# Stepwise substitution of a nanobody against a HigA family antidote protein

The target was a HigA family addiction module antidote protein from Thermodesulfobacteriota.

Target sequence, possibly one domain of the protein: MSKLKPITPGEILLEEFLKPMGLSQYRLAKEVGVPAQRISEIVAGKRSITADTDLRLCKFFGLSNGYWLRAQAAHDTEVAERKMGRVLTKIKPWTTVMAQQSAENDALDQRAS

Starting nanobody, numbered sequentially along the chain: QVQLQESGGGLVQAGGSLRLSCAASGSIFSNGPVGWYRQAPGKEREFVATIFPNGSTIYADSVKGRFTISRDNAKNTVYLQMNSLKPEDTAVYYCAVFIEDPRRGLGLKRYWGQGTQVTVSS

Computed backbone of the complex, before any changes:
């Protein structure tokens, strides 16, 4: 496992958009019509992206709708995977279940014959 | 595929003016932010100006009031009008466009032009 934390949507916003484009958090909040605290909390990783916020950011930057929600889903999934290792190893994939049932059926057929 | 071409650089005396152009293939400038950057010898590339799809503009403090970024969507061209030029403005100027990376469904790519030299003599 990596020691580095997964990248939050707020870190993407700060490092890939705001800094390279010379755009402050305050100016962004004004452009998209939200309170400045919403942007600062997103950047700090203390506030989740809603569909409302995603649409406002996507419109302003010219991105496909859902860009920020997809970034959040990627982050949240990775965090959950790191926590759920033991739980997930106990869940058998459907293909494993079907393979075990096929082996049991074959064994029963051999005894029947 | 994104291709960018800067032009309009040259040699000018302090106090003079130049207009840089950045032309792109297709209509990419209407879809995302476009920026101007510059790099002087021995220095890192630095931000100059950005224009956003809604027409909003941002400038570095060092150029505010002297430089104007603008866009002509019909010509698919972004301009940087540089007035009251100073020797400190001497650099290679690059345009860049920020485009969503279609291959990953998530990501942002920066596409750069080859640059155009601006030299301001005292």
């Amino acid at each position: 496992m990596s020691k580095l934390k997964p990248i939050t949507p707020g870190e993407i916003l700060l490092e890939e958009f705001l800094k390279p484009m010379g755009l402050s958090q305050y100016r962004l909040a004004k452009e998209v019509g939200v309170p400045a605290q919403r942007i600062s909390e997103i950047v700090a990783g203390k506030r989740s992206i809603t569909a409302d916020t995603d649409l406002r950011l996507c419109k302003f930057f010219g991105l496909s709708n859902g860009y920020w929600l997809r970034a959040q889903a990627a982050h949240d999934t990775e965090v959950a995977e790191r926590k759920m290792g033991r739980v997930l190893t106990k869940i058998k994939p459907w293909t494993t279940v079907m393979a075990q049932q096929s082996a049991e059926n074959d064994a029963l057929d051999q005894r029947a014959s | 595929q994104v291709q960018l071409q800067e032009s309009g650089g040259g040699l000018v005396q302090a106090g003079g003016s130049l207009r840089l152009s950045c032309a792109a293939s297709g209509s990419i400038f209407s879809n995302g932010p476009v920026g101007w950057y510059r790099q002087a010898p021995g220095k890192e590339r630095e931000f100059v100006a950005t224009i956003f799809p809604n027409g909003s503009t941002i400038y570095a403090d060092s150029v505010k009031g002297r430089f104007t970024i603008s866009r002509d969507n019909a010509k698919n061209t972004v301009y940087l009008q540089m007035n009251s030029l100073k020797p400190e403005d001497t650099a290679v100027y690059y345009c860049a466009v920020f485009i969503e990376d279609p291959r990953r469904g998530l990501g942002l790519k920066r596409y750069w032009g080859q640059g155009t030299q601006v030299t301001v003599s005292s």

All structures and effects on binding described here were computed, and none was measured.

## Step 1: N31Q and L108V

The variant carrying N31Q and L108V, modelled with the target, appeared to be a weaker binder than the starting design, which remained the template. In CDR1, N31 had only grazed target F61 and G62, and glutamine did the same. In CDR3, L108 had rested against target E16 and F17, whereas the shorter valine reached only F17. That lost contact was a plausible cause, but the effects of the two substitutions could not be separated.

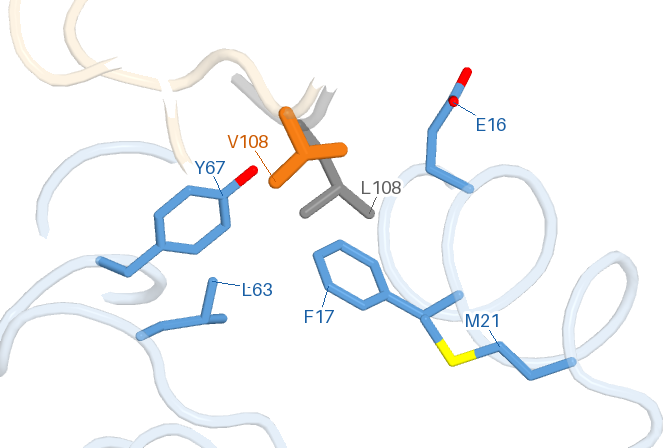
L108V near target E16, F17, M21, L63 and Y67, with the old side chain in gray, the new one in orange and target residues in blue. Dashes in these pictures mark polar contacts in a single prediction; the text counts only contacts that most of the models share.

## Step 2: N31W

For N31W, the prediction was severely impaired binding, and the template was retained. The original asparagine lay at the margin of the interface, brushing target F61 and G62. With tryptophan there, no reliable arrangement of the complex emerged. Such slight original contacts did not explain so large an effect, although the bulky ring may have disturbed CDR1.

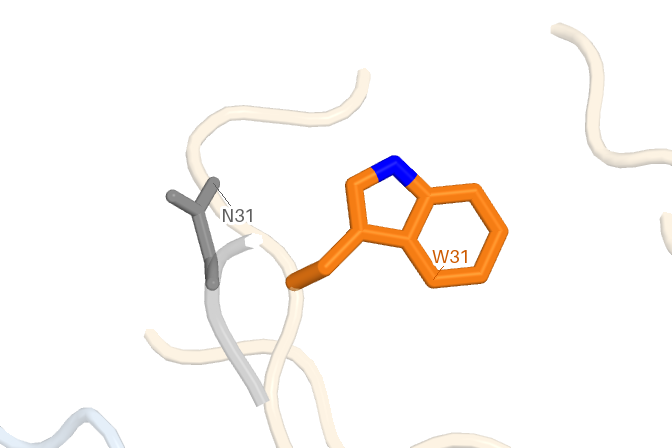
N31W, superimposed on the template's pose, with no target residue near enough to be drawn.

## Step 3: I58Y

The binder was altered by I58Y, and its predicted grip was greatly loosened, so the substitution was discarded. In CDR2, I58 had lain against target G22 and L23, both in a loop, and against helical R27. The tyrosine variant could not be placed on the target with confidence. A broad, rigid ring may have fitted poorly where the smaller aliphatic side chain had sat.

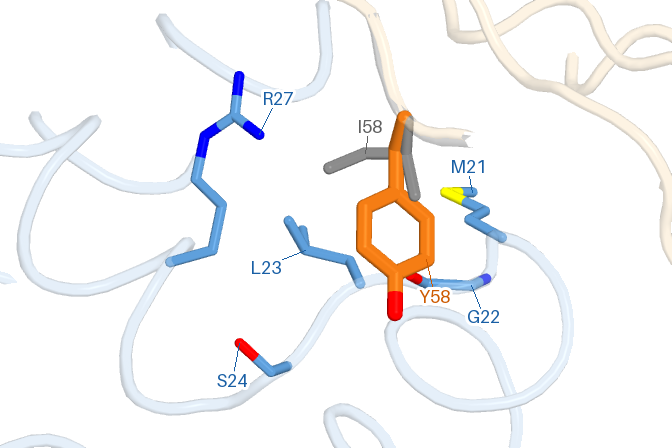
I58Y, superimposed on the template's pose, near target M21, G22, L23, S24 and R27.

## Step 4: S56D

S56D was predicted to hurt binding badly and was not kept. In CDR2, S56 had formed a hydrogen bond with target E31, and the variant yielded no dependable model of the complex. A serine hydroxyl can donate a hydrogen bond to a carboxylate, whereas ionized aspartate cannot. The substitution probably replaced a favorable pairing with repulsion between two negative charges.

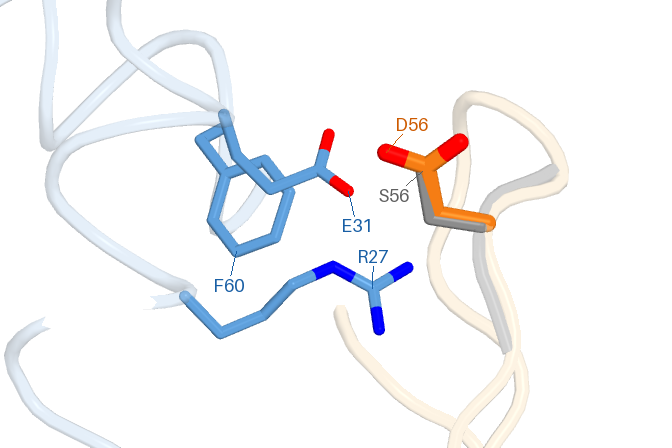
S56D, superimposed on the template's pose, near target R27, E31 and F60.

## Step 5: E100N

Modelled with the target, the E100N variant seemed a far weaker binder, and the template stood. In CDR3, E100 had made a salt bridge with target R70, hydrogen-bonded to both the side chain and backbone of target S64, and lain against target L63 and Y67. With asparagine, the binding mode became uncertain. Being neutral and one carbon shorter, it could not form the salt bridge and probably lacked the reach to maintain the rest of this network.

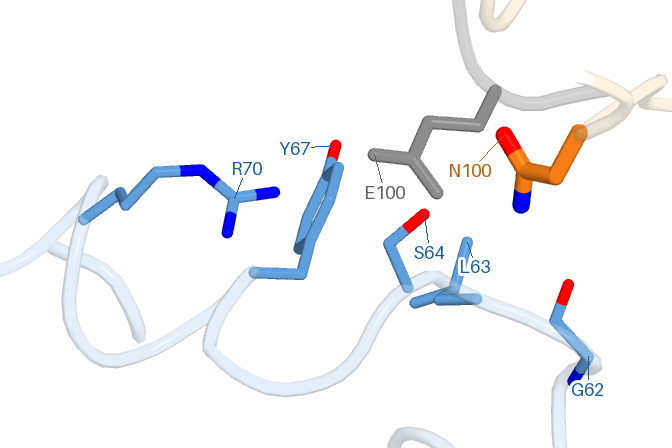
E100N, superimposed on the template's pose, near target G62, L63, S64, Y67 and R70.

## Step 6: R110K

The calculation for R110K indicated improved binding, and this variant became the template. In CDR3, R110 had leaned on target P20, which lysine only brushed. Lysine preserved the positive charge without the broad guanidinium group and may have been easier to accommodate at this edge. No new interaction appeared, however, so the contacts left the gain unexplained.

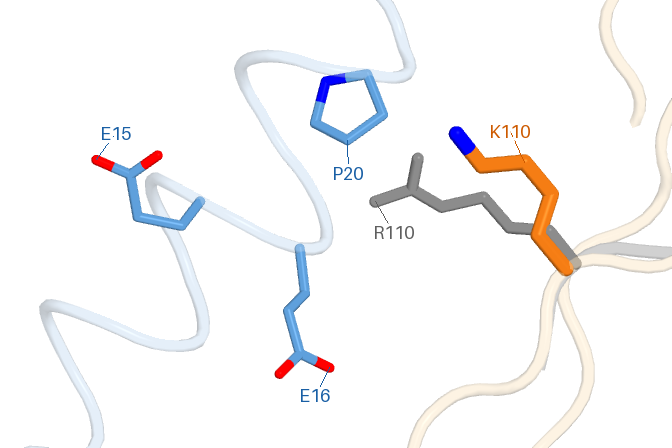
R110K near target E15, E16 and P20.

## Step 7: L106Q

Introducing L106Q left the predicted grip about as it was, and leucine was retained. In the template, this CDR3 residue made a backbone hydrogen bond to target Y67 and lay against target R70 and A71. Glutamine kept the hydrogen bond and rested on Y67 and A71. A backbone bond does not require a particular side chain, which may explain why this position beside a target helix tolerated both a hydrophobic and a polar residue.

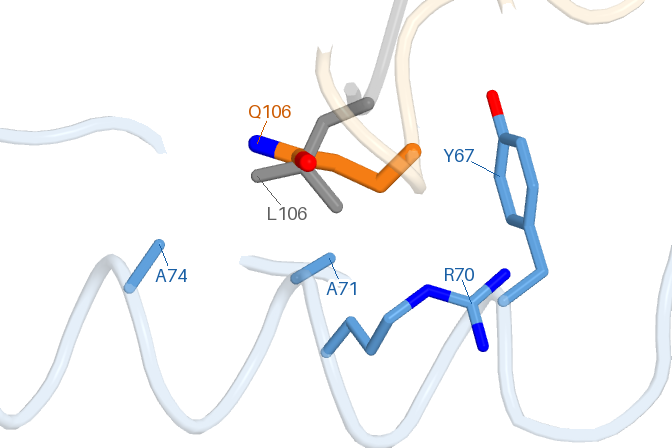
L106Q near target Y67, R70, A71 and A74.

## Step 8: F52W

F52W appeared to do substantial harm to binding in the model and was rejected. In CDR2, F52 had nestled among target M21, L23, F60 and F61, a hydrophobic cluster well suited to a phenyl ring. Tryptophan kept the first three contacts but lost F61. Binder T50 also stopped packing against target M21, and binder N54 against target F60. The larger ring had apparently displaced its neighbors, so that added hydrophobic bulk produced a poorer fit.

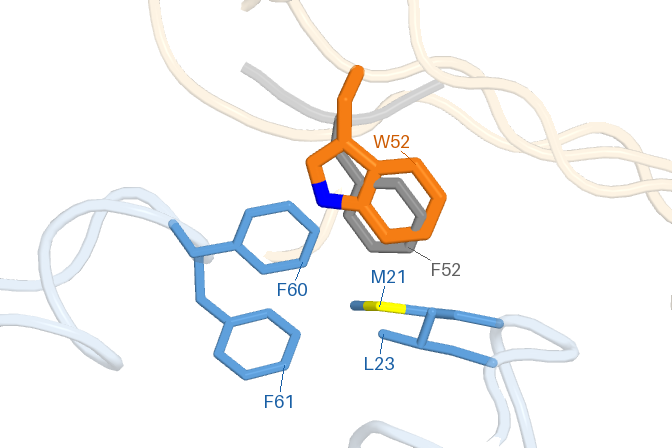
F52W near target M21, L23, F60 and F61.

## Step 9: G32L

In the modelled complex, G32L gave a much weaker binder, leaving the template unchanged. In CDR1, G32 had made only glancing contact with target F61, and leucine made similarly slight contact with target G62. This small shift did not account for the loss. A branched hydrophobic side chain may have strained the loop without finding any useful surface to cover.

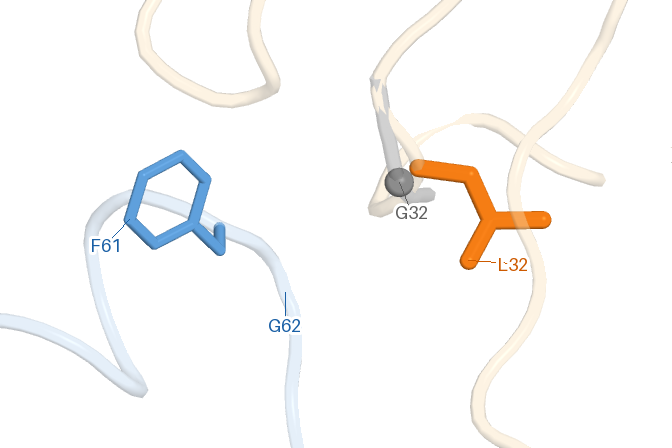
G32L near target F61 and G62.

## Step 10: L108M

The prediction for L108M was sharply impaired binding, and leucine stayed. In the current template, L108 rested on target F17, while the methionine variant found no well-defined position on the target. Since both side chains are hydrophobic and similar in volume, the result suggested that shape mattered. Branched leucine may have supported a fit that the longer, more flexible methionine could not.

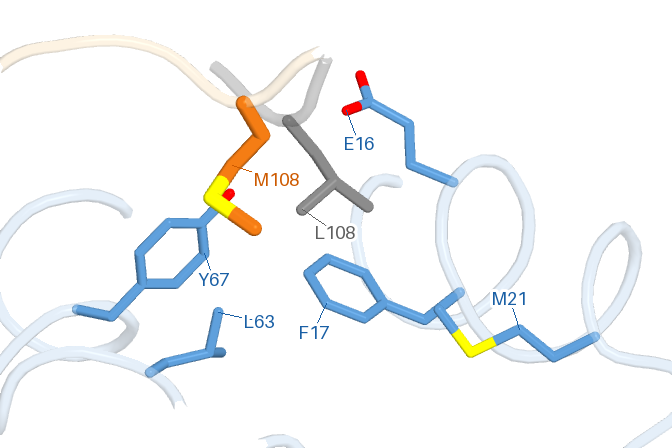
L108M, superimposed on the template's pose, near target E16, F17, M21, L63 and Y67.

## Step 11: P33Y and G105D

The binder received P33Y and G105D together, and its predicted hold on the target slackened greatly, so neither was carried forward. In CDR1, P33 had sat against target M21 and F61, while G105 in CDR3 lightly touched target R70. The variant gave no trustworthy arrangement of the complex. Tyrosine may have crowded the hydrophobic cluster, or aspartate may have restricted a loop that needed glycine's flexibility. The loss could not be assigned to either alone.

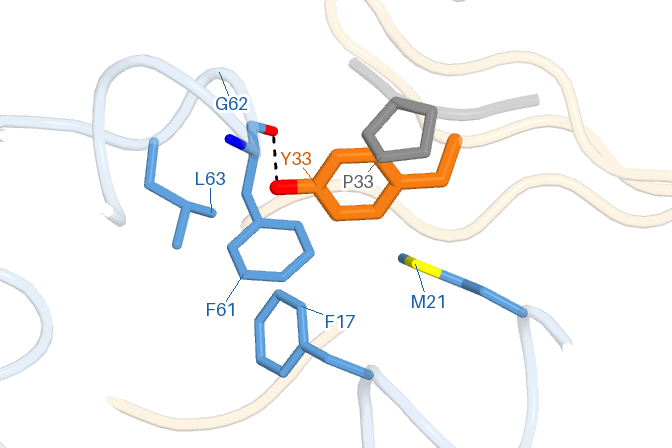
P33Y near target F17, M21, F61, G62 and L63.

## Step 12: P33W

P33W was predicted to be very damaging to binding and was set aside. Whereas proline had contacted target M21 and F61, tryptophan lay against F17, P20 and M21, giving up F61. Binder K110 gained a salt bridge with target E16, but binder N54 lost its hydrogen bond to target E31, and binder F98 its contact with target M21. The large ring seemed to have shifted the interface, and the new interactions apparently failed to compensate for those lost.

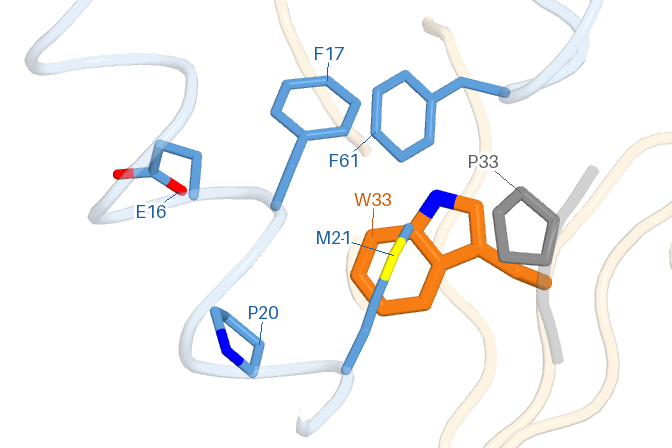
P33W near target E16, F17, P20, M21 and F61.

## Step 13: L108W

The L108W variant emerged from modelling as a far weaker binder, and the template was kept. Leucine's contact with target F17 gave way to a complex whose geometry could not be predicted reliably. Tryptophan was probably too large for the space. Taken with L108M, and less conclusively with the L108V pair, this suggested that the site required leucine's particular size and branching.

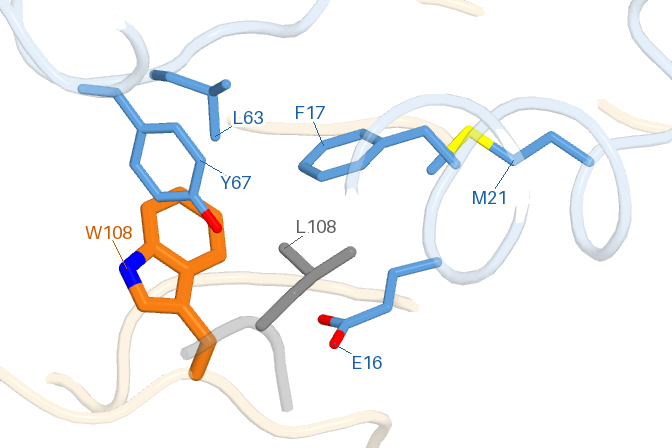
L108W, superimposed on the template's pose, near target E16, F17, M21, L63 and Y67.

## Step 14: P33V

For P33V, the model indicated improved binding, and the variant became the template, now carrying P33V and R110K. Valine contacted target M21 and F61, just as proline had, so the contacts alone did not explain the gain. Unlike the aromatic residues tried here, valine was close to proline in size. It may have filled the same hydrophobic space more snugly or relaxed the backbone constraint imposed by the proline ring.

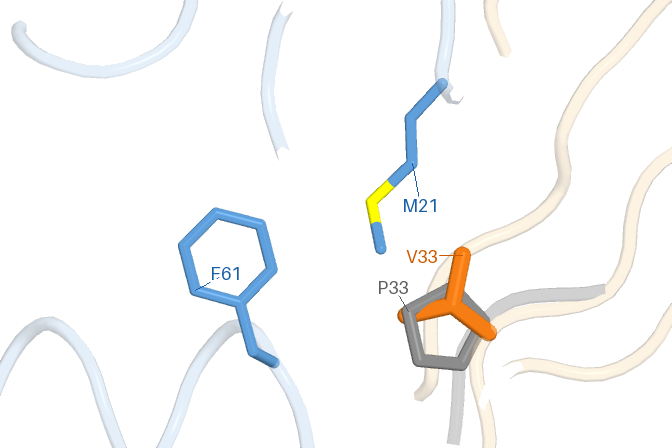
P33V near target M21 and F61.

## Step 15: I58R

When the binder was altered by I58R, its predicted grip loosened drastically, and the substitution was dropped. Isoleucine had rested on target G22, L23 and R27, but the arginine variant had no convincing placement. The substitution would have brought a positive charge beside that of target R27, making repulsion a likely cause. As with tyrosine, bulk may also have contributed.

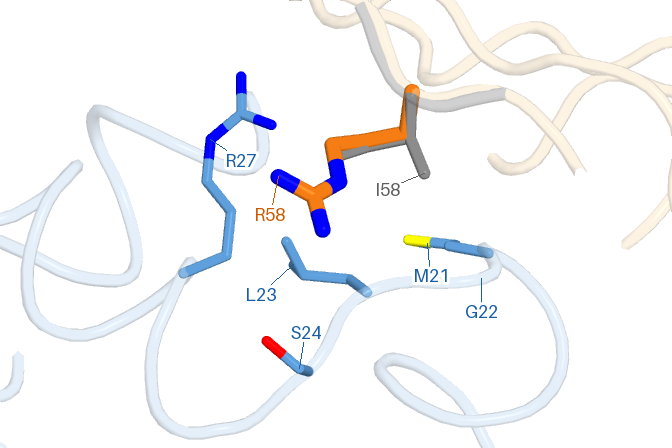
I58R, superimposed on the template's pose, near target M21, G22, L23, S24 and R27.

## Step 16: G32N and I58E

Together, G32N and I58E were predicted to help binding, and both entered the template. G32 had made no consistent contact with the target, and asparagine only skimmed target G62. Its acceptance argued against a strict need for glycine. E58 preserved isoleucine's contacts with target G22, L23 and R27 and added a salt bridge to R27. Binder L106 also regained a backbone hydrogen bond to target Y67.

The salt bridge was an attractive explanation, since glutamate offered the complementary charge that tyrosine and arginine lacked. Neither substitution was tried alone, however, so their contributions remained unresolved.

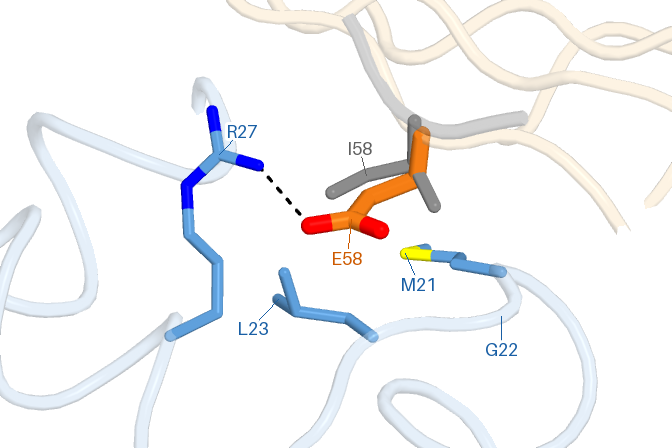
I58E near target M21, G22, L23 and R27.

## The resulting design

The best design carried G32N, P33V, I58E and R110K. It was predicted to bind far better than the starting nanobody, with a confidently modelled interface.

Final sequence: QVQLQESGGGLVQAGGSLRLSCAASGSIFSNNVVGWYRQAPGKEREFVATIFPNGSTEYADSVKGRFTISRDNAKNTVYLQMNSLKPEDTAVYYCAVFIEDPRRGLGLKKYWGQGTQVTVSS

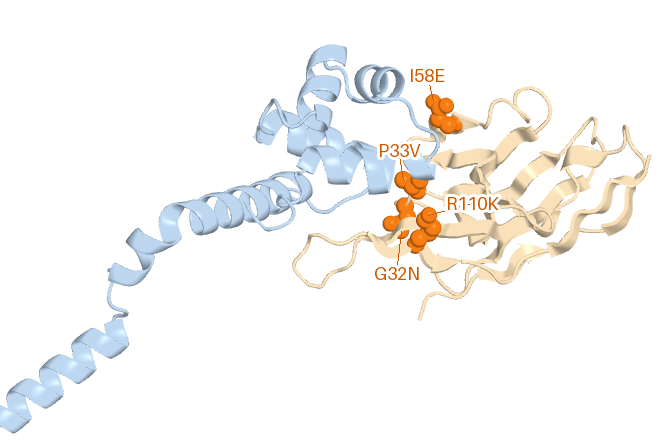
The whole final complex, with the target in pale blue, the binder in pale orange and side chains that differ from the start as orange spheres.

## What the predictions favored at this target

The predictions favored closely fitted hydrophobic side chains over target F17, M21, L23, F60 and F61. This meant phenylalanine at binder position 52, a compact residue such as valine at 33, and leucine at 108. Binder F47, P53 and F98 added packing, while binder Y37 and T50 hydrogen-bonded to the backbone of target P20 and M21, although these five positions were never varied.

Around this core, the models favored complementary polar groups. Binder E100 engaged target S64 and R70, and binder N54 and S56 hydrogen-bonded to target E31. Binder E58 paired with target R27, though it was assessed only alongside N32. At the edges, lysine was preferred to arginine at binder position 110, and 106 accepted leucine or glutamine.

The substitutions to avoid, by these predictions, were large aromatics at binder positions 31, 33, 58 and 108, tryptophan at 52, leucine at 32, methionine at 108, asparagine in place of E100, and any that set a like charge beside target E31 or R27.